# Designing a minibinder against a monooxygenase reductase component

The binder covered a patch of loops, strands and helix edges that mixed polar and charged side chains with an exposed phenylalanine. The target was the reductase component of 3-hydroxy-9,10-secoandrosta-1,3,5(10)-triene-9,17-dione monooxygenase from Anaerolineae, possibly just one domain of it. All structures and outcomes here were computational predictions, untested by experiment.

Target sequence: MDAVNNETLKMVMRNWTSGVGVVTSSYQGERSGTTISSFASVSLDPPLVLFNLTGENATRMMIEQSGKFGVSMLAYDQHDLSEIFAGFGRRVEDRFAGLQTFTLKGGVPLLPDALAWLDCEVFQIVPLPGSSLIIGKVVDGKLGEYRCPLVYHNRAYVDIINDSACKGKIKSF

Starting 64-residue binder: DLEELLAKLLDIFENYGPKSFEEFKELAKEYGGDKGVEILEDFRDTQNKDFESQLEEAYRKARR

Co-folded model of the target and the binder:
């Protein structure tokens, strides 16, 4: 059976909603980070998460070298961090410039003021056509101050606060 | 010509260094019109990660 064409897949996937995170790593005094939206929790025991990195990516290479990475889950007011770690800026060689990073047990730089953080060791890297699927074992985690998440939907950052106010419309389950 | 447009978009991204997606779209429209903007909007589809690597991959594919 033939695969779906690219345009149909893209149009369908615009209906899927995701959070936004930044994956970071460090190795031998260097650090790298890149924005992701393909993040998922896939096992509680062992505690596994995954994400996908497309193409040749400096952060993927550093993760392979170091065997570790961090995830900073972005809040609704951090779209600028998302753009910085997507590569925008004045040829910024150090995307971390001007940021007060911190570390958890694994020592990977984590971004300030996010919703939450994970510190991971690489569990497995699965090569795919045009990308790599990275599976990590979570070795540490921390919650930030609660506020609404940065949301990606239909090729855009969307603000769930403004439509229904995150504070006033999100039901507890 | 798709290859020429992608080479130009990559040059803008790397050498001009737009500060945001919106600024990049403005520059892309100036140099490539609606087609330039459509290419950038297409990168915003699901799995949008790093624009530099996306541009480099698209350019390599167009050259083949």

Initially, binder Phe13, Phe21, Phe24 and Phe51 gathered around target Phe88, while binder Asp45 and Asp50 paired with target arginines. Below, residues belong to the binder unless assigned to the target.

## 1. Pro18Asn and Phe24Pro

One would expect Pro18Asn with Phe24Pro to bind far more weakly than the starting design, which remained the running best. No reliable pose emerged. Pro18, in a loop, had made a backbone hydrogen bond with target Gly89. Proline at 24 removed a ring from target Phe88 and may have disrupted helix 2.

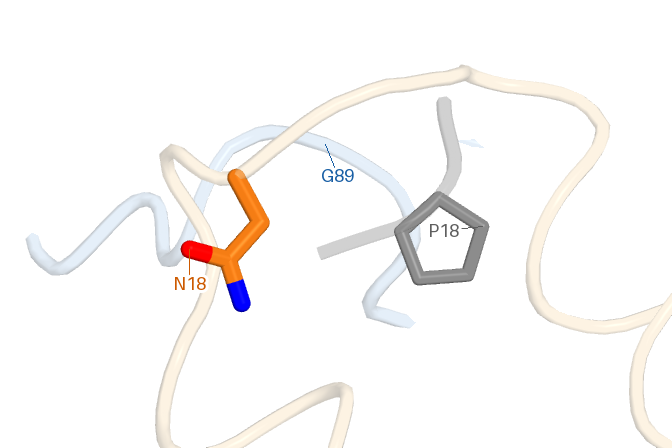
Pro18Asn overlaid on the earlier pose near target Gly89, with the old side chain gray, the new one orange and target residues blue. Throughout, dashed lines are the polar contacts of just the one model drawn; only those that persist from model to model count as bonds in the text.

## 2. Phe21Asn, Asp42Tyr, Glu52Phe and Glu57His

The predicted interface for Phe21Asn, Asp42Tyr, Glu52Phe and Glu57His was far worse than that of the running best, with no dependable placement. Both helix 4 glutamates had only grazed the target. Losing the Phe21 ring against target Phe88 was one plausible cause.

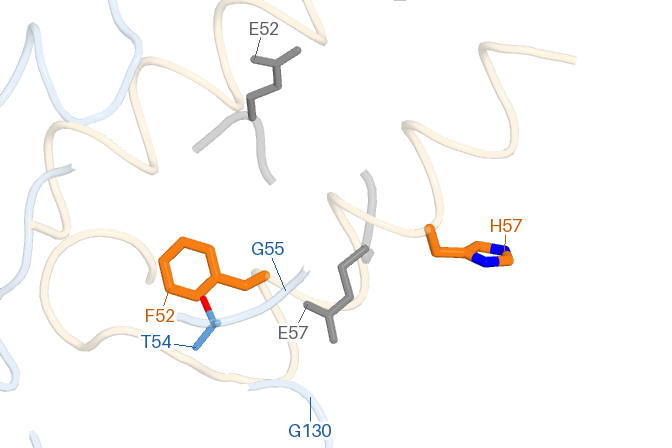
Glu52Phe and Glu57His overlaid on the earlier pose near target Thr54, Gly55 and Gly130.

## 3. Asn15Gln, Pro18Tyr, Glu41Trp and Gln47His

Given Asn15Gln, Pro18Tyr, Glu41Trp and Gln47His, the binder was predicted to bind far worse, and its position became uncertain. Of the original residues, only Pro18 had made more than a glancing contact, so its loop may have needed proline's rigidity.

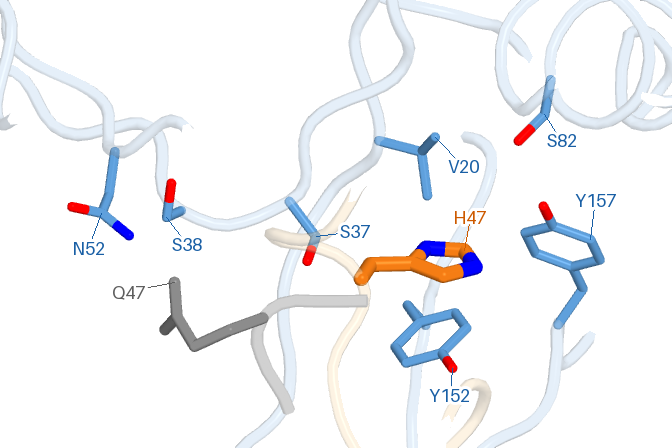
Gln47His overlaid on the earlier pose near target Ser37, Ser38 and Tyr152.

## 4. Phe21Tyr and Asp45Glu

With Phe21Tyr and Asp45Glu, modelled engagement with the target faded, leaving no trustworthy pose. Asp45, in helix 3, had formed salt bridges with target Arg14 and Arg155. Glutamate's extra length, or tyrosine's hydroxyl near target Phe88, may have fitted poorly.

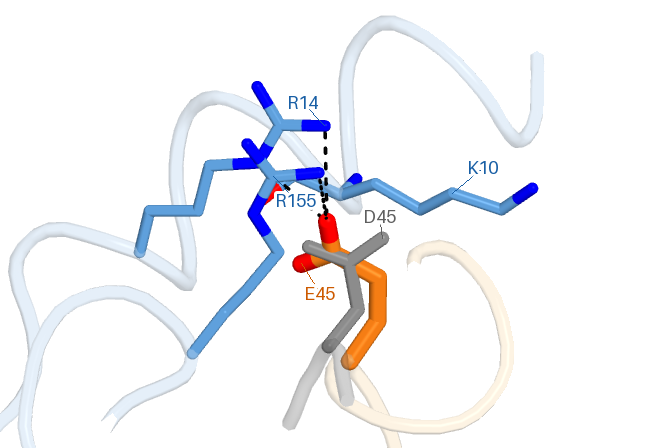
Asp45Glu near target Lys10, Arg14 and Arg155.

## 5. Phe13Tyr and Ser53Ala

One would expect Phe13Tyr with Ser53Ala to bind about as tightly as the running best, and neither was kept. In helix 1, Tyr13 gained a hydrogen bond to the backbone of target Gly87 but lost contact with target Phe88, perhaps an even trade. Position 53 stayed marginal.

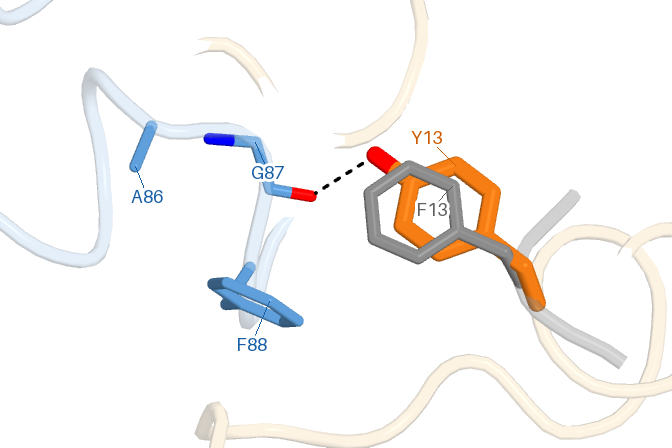
Phe13Tyr near target Ala86, Gly87 and Phe88.

## 6. Pro18Leu and Arg44Tyr

The computed interface for Pro18Leu with Arg44Tyr was worse than that of the running best, and the pose was unresolved. Arg44, in helix 3, had lain against target Arg155, its backbone bonded to target Tyr152. A bulky ring there, or a looser loop at 18, could have been responsible.

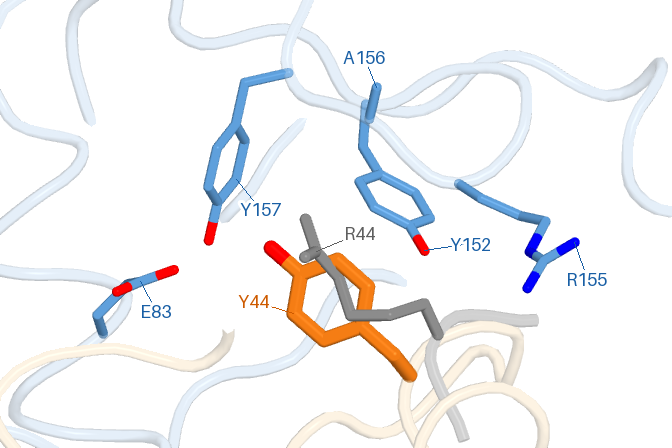
Arg44Tyr near target Glu83, Tyr152 and Arg155.

## 7. Asn48Asp and Glu57Gln

Given Asn48Asp and Glu57Gln, the binder was predicted to bind better and became the running best. Asn48, in the loop before helix 4, had lacked a steady contact. Asp48 nestled against target Leu53 and Thr54 and hydrogen-bonded to target Thr54 and Asn57, as suits a carboxylate among polar donors. Gln57 bonded to the backbone of target Gly130.

The backbones of Gln47 and Lys49 also paired with target Ser37 and Thr35, suggesting that the whole loop had settled against the target.

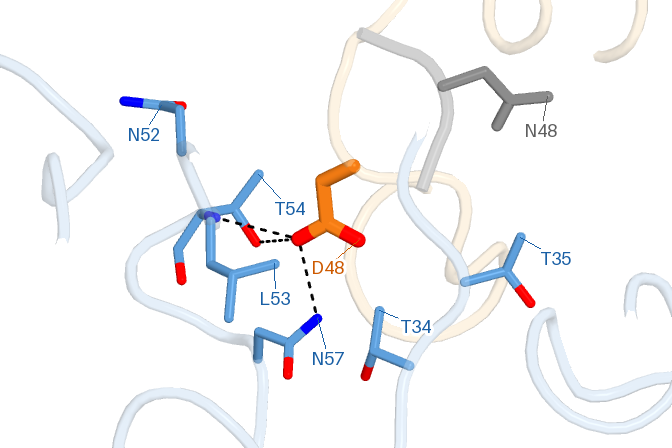
Asn48Asp near target Leu53, Thr54 and Asn57, with the old binder overlaid on the new pose.

## 8. Tyr16Trp and Arg60Phe

With Tyr16Trp and Arg60Phe, predicted engagement fell sharply and no convincing pose remained. Tyr16 had only brushed target Arg91, whereas Arg60, in helix 4, had formed a salt bridge with target Glu56 that phenylalanine could not supply.

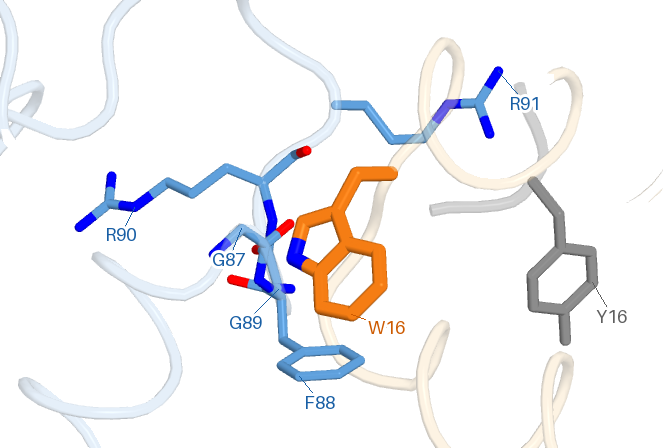
Tyr16Trp overlaid on the earlier pose near target Phe88, Gly89 and Arg91.

## 9. Lys49His and Ser53Ala

One would expect Lys49His with Ser53Ala to bind more tightly, and both were carried forward. His49 preserved the backbone pairing with target Thr35 and the hydrogen bond to target Ser37, and now also packed against that serine. Ala53 still touched target Asn57, and Asp50 gained a hydrogen bond to target Thr34. A compact polar ring may have suited this site, though histidine's contribution was not isolated.

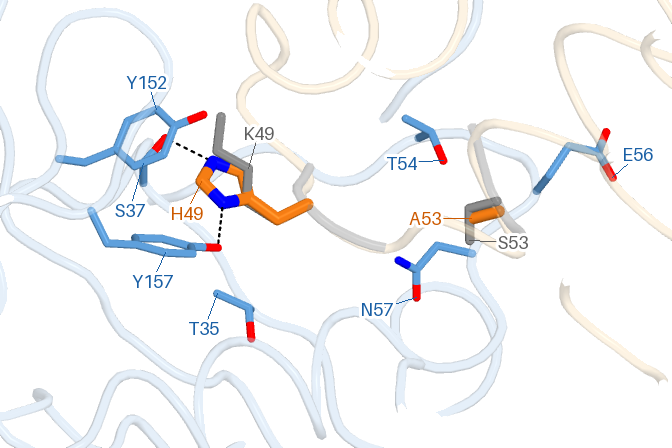
Lys49His and Ser53Ala near target Thr35, Ser37, Asn57 and Tyr152.

## 10. Pro18Ser, Phe21Leu, Phe51His and Gln54Ala

The predicted interface for Pro18Ser, Phe21Leu, Phe51His and Gln54Ala was far poorer than that of the running best, without a credible pose. Gln54 had been peripheral, but the other substitutions removed the loop proline and two phenylalanines touching target Phe88, probably weakening the hydrophobic cluster.

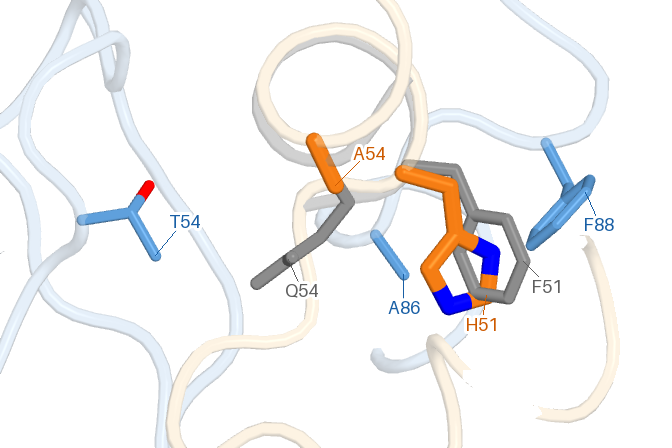
Phe51His and Gln54Ala near target Thr54, Ala86 and Phe88.

## 11. Asp1Gly, Lys19Glu, Arg44Leu and Glu56Lys

Given Asp1Gly, Lys19Glu, Arg44Leu and Glu56Lys, the binder was expected to bind better, and this became the running best. Positions 1 and 19 made little or no contact. Leu44 gave up a salt bridge to target Glu83 and a hydrogen bond to target Arg155, but still packed against that arginine, which gained a salt bridge from Asp42. Lys56, in helix 4, removed a negative charge beside the target's own Glu56. Reduced repulsion at both sites may have explained the gain.

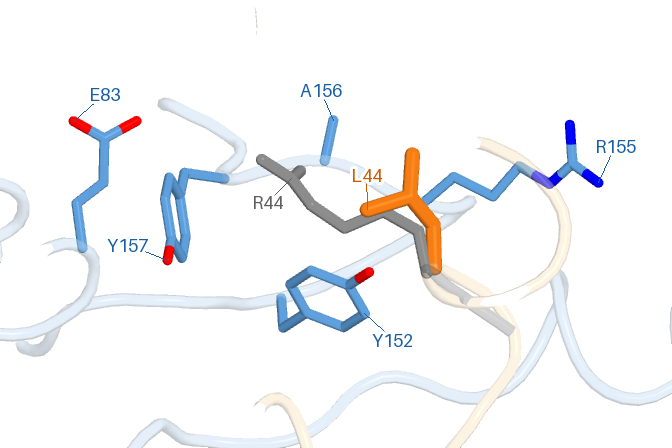
Arg44Leu near target Glu83, Tyr152 and Arg155.

## 12. Gln47Gly and Arg60Lys

With Gln47Gly and Arg60Lys, modelled engagement remained about steady, and neither was adopted. Gly47 lost contact with target Ser38 but retained the backbone bond to target Ser37, which needs no side chain. Lys60 maintained the salt bridge with target Glu56.

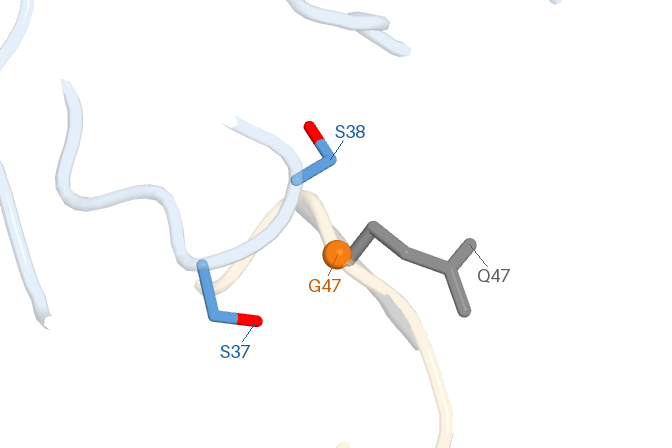
Gln47Gly near target Ser37 and Ser38.

## 13. Phe13Tyr, Tyr16Gln, His49Phe and Arg60Lys

One would expect Phe13Tyr, Tyr16Gln, His49Phe and Arg60Lys together to bind more weakly than the running best. Tyr13 and Lys60 had appeared in neutral variants, casting suspicion on the other two. Gln16 lost the backbone bond that Tyr16 now made to target Arg91, and Phe49 lacked histidine's hydrogen bond to target Ser37. Asp48 also lost its bond to target Asn57.

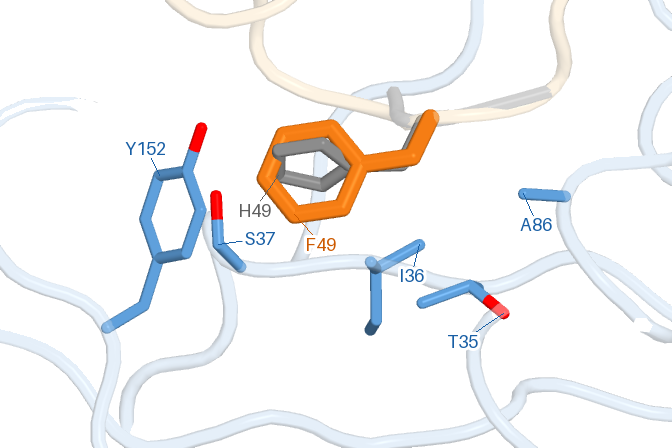
His49Phe near target Thr35, Ser37 and Tyr152.

## 14. Gln47Gly and Lys61Glu

The computed interface for Gln47Gly with Lys61Glu was roughly equal to that of the running best, which stayed in place. Gly47 again held target Ser37 through its backbone, and position 61 had no steady contact with either charge.

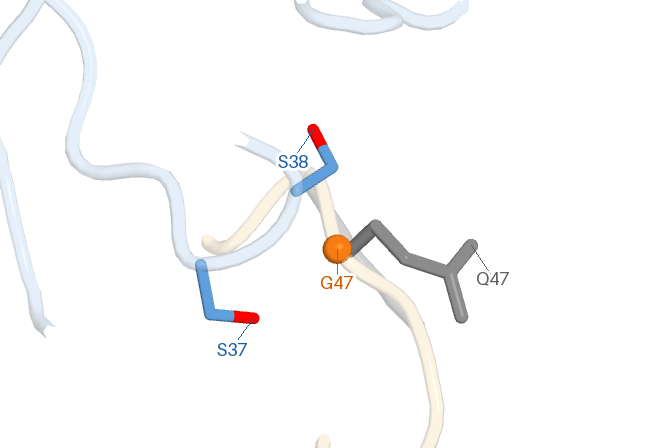
Gln47Gly beside target Ser37 and Ser38.

## 15. Leu44Ile and Phe51Ile

Given Leu44Ile and Phe51Ile, the binder was predicted to bind far worse. Both positions kept their partners, and although Asp42 lost its salt bridge to target Arg155, Glu41 gained one, so the contacts explained little. Isoleucine's branching may have suited these helices poorly, or it may have covered target Phe88 less well than a ring.

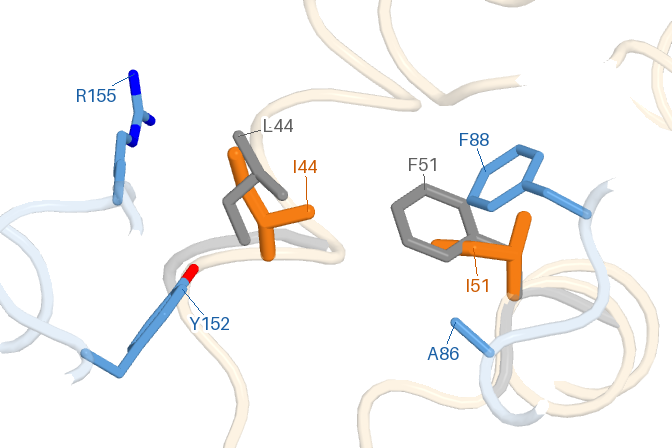
Leu44Ile and Phe51Ile near target Ala86, Phe88, Tyr152 and Arg155.

## 16. Gln47Asn, Asp48Leu, His49Ile and Phe51Tyr

With Gln47Asn, Asp48Leu, His49Ile and Phe51Tyr, predicted engagement dropped steeply. All four positions lost their hydrogen bonds, including backbone links to target Ser37, Thr35 and Ala86. Leu48 and Ile49 still touched the target, but nonpolar packing apparently could not replace the polar network.

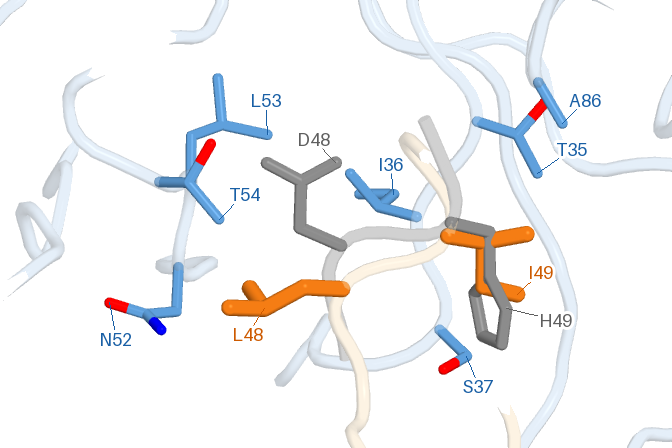
His49Ile and Asp48Leu near target Thr35, Ser37, Asn52 and Thr54.

## 17. Glu19Tyr and Thr46Ser

One would expect Glu19Tyr with Thr46Ser to bind far more weakly than the running best. Tyr19 took over the backbone bond to target Gly89 from Pro18, and Phe24 lost contact with target Phe88, suggesting an unfavorable loop shift. Position 46 only skimmed target Ser37, before and after.

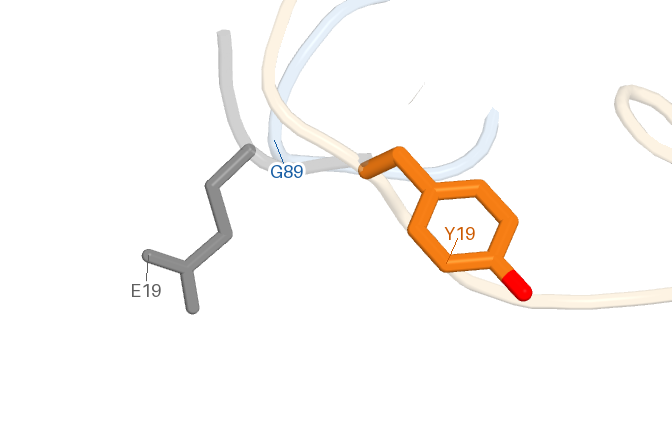
Glu19Tyr near target Gly89.

## 18. Asp42Ile and Thr46Ser

The predicted interface for Asp42Ile with Thr46Ser was far worse than that of the running best. Asp42, despite lying near target Glu7, had formed salt bridges with target Lys10 and Arg155, while Ile42 made no lasting contact. That loss was a plausible cause, although Thr46Ser appeared only in much weaker predicted binders and could not be cleared.

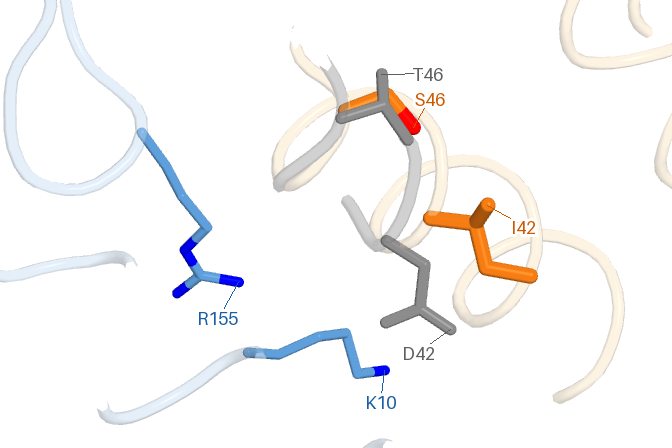
Asp42Ile and Thr46Ser, with target Lys10 and Arg155.

## Final design and target preferences

The overall best came from round 11 and combined Asp1Gly, Lys19Glu, Arg44Leu, Asn48Asp, Lys49His, Ser53Ala, Glu56Lys and Glu57Gln. It had a confidently modelled interface and was predicted to bind far better than the start.

Final sequence: GLEELLAKLLDIFENYGPESFEEFKELAKEYGGDKGVEILEDFLDTQDHDFEAQLKQAYRKARR

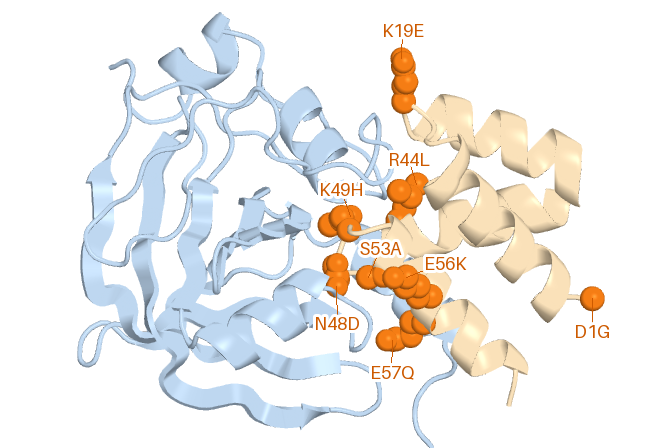
The final complex, with the target pale blue, the binder pale orange and side chains that differ from the start as orange spheres.

Substitutions were always tested in groups, so individual preferences remained inferences. The predictions favored phenylalanines at 21, 24 and 51 around target Phe88, either phenylalanine or tyrosine at 13, and proline at 18 beside target Gly89. Along the target's polar strands, they favored hydrogen-bonding Asp48 and His49, while position 47 tolerated glycine.

They also favored complementary charges: aspartates at 42 and 45 facing target Lys10, Arg14 and Arg155, uncharged leucine at 44, and Lys56 plus a basic residue at 60 facing target Glu56. They argued against replacing Pro18, disturbing the aromatic cluster, or putting hydrophobic side chains at 42, 48, 49 or 60.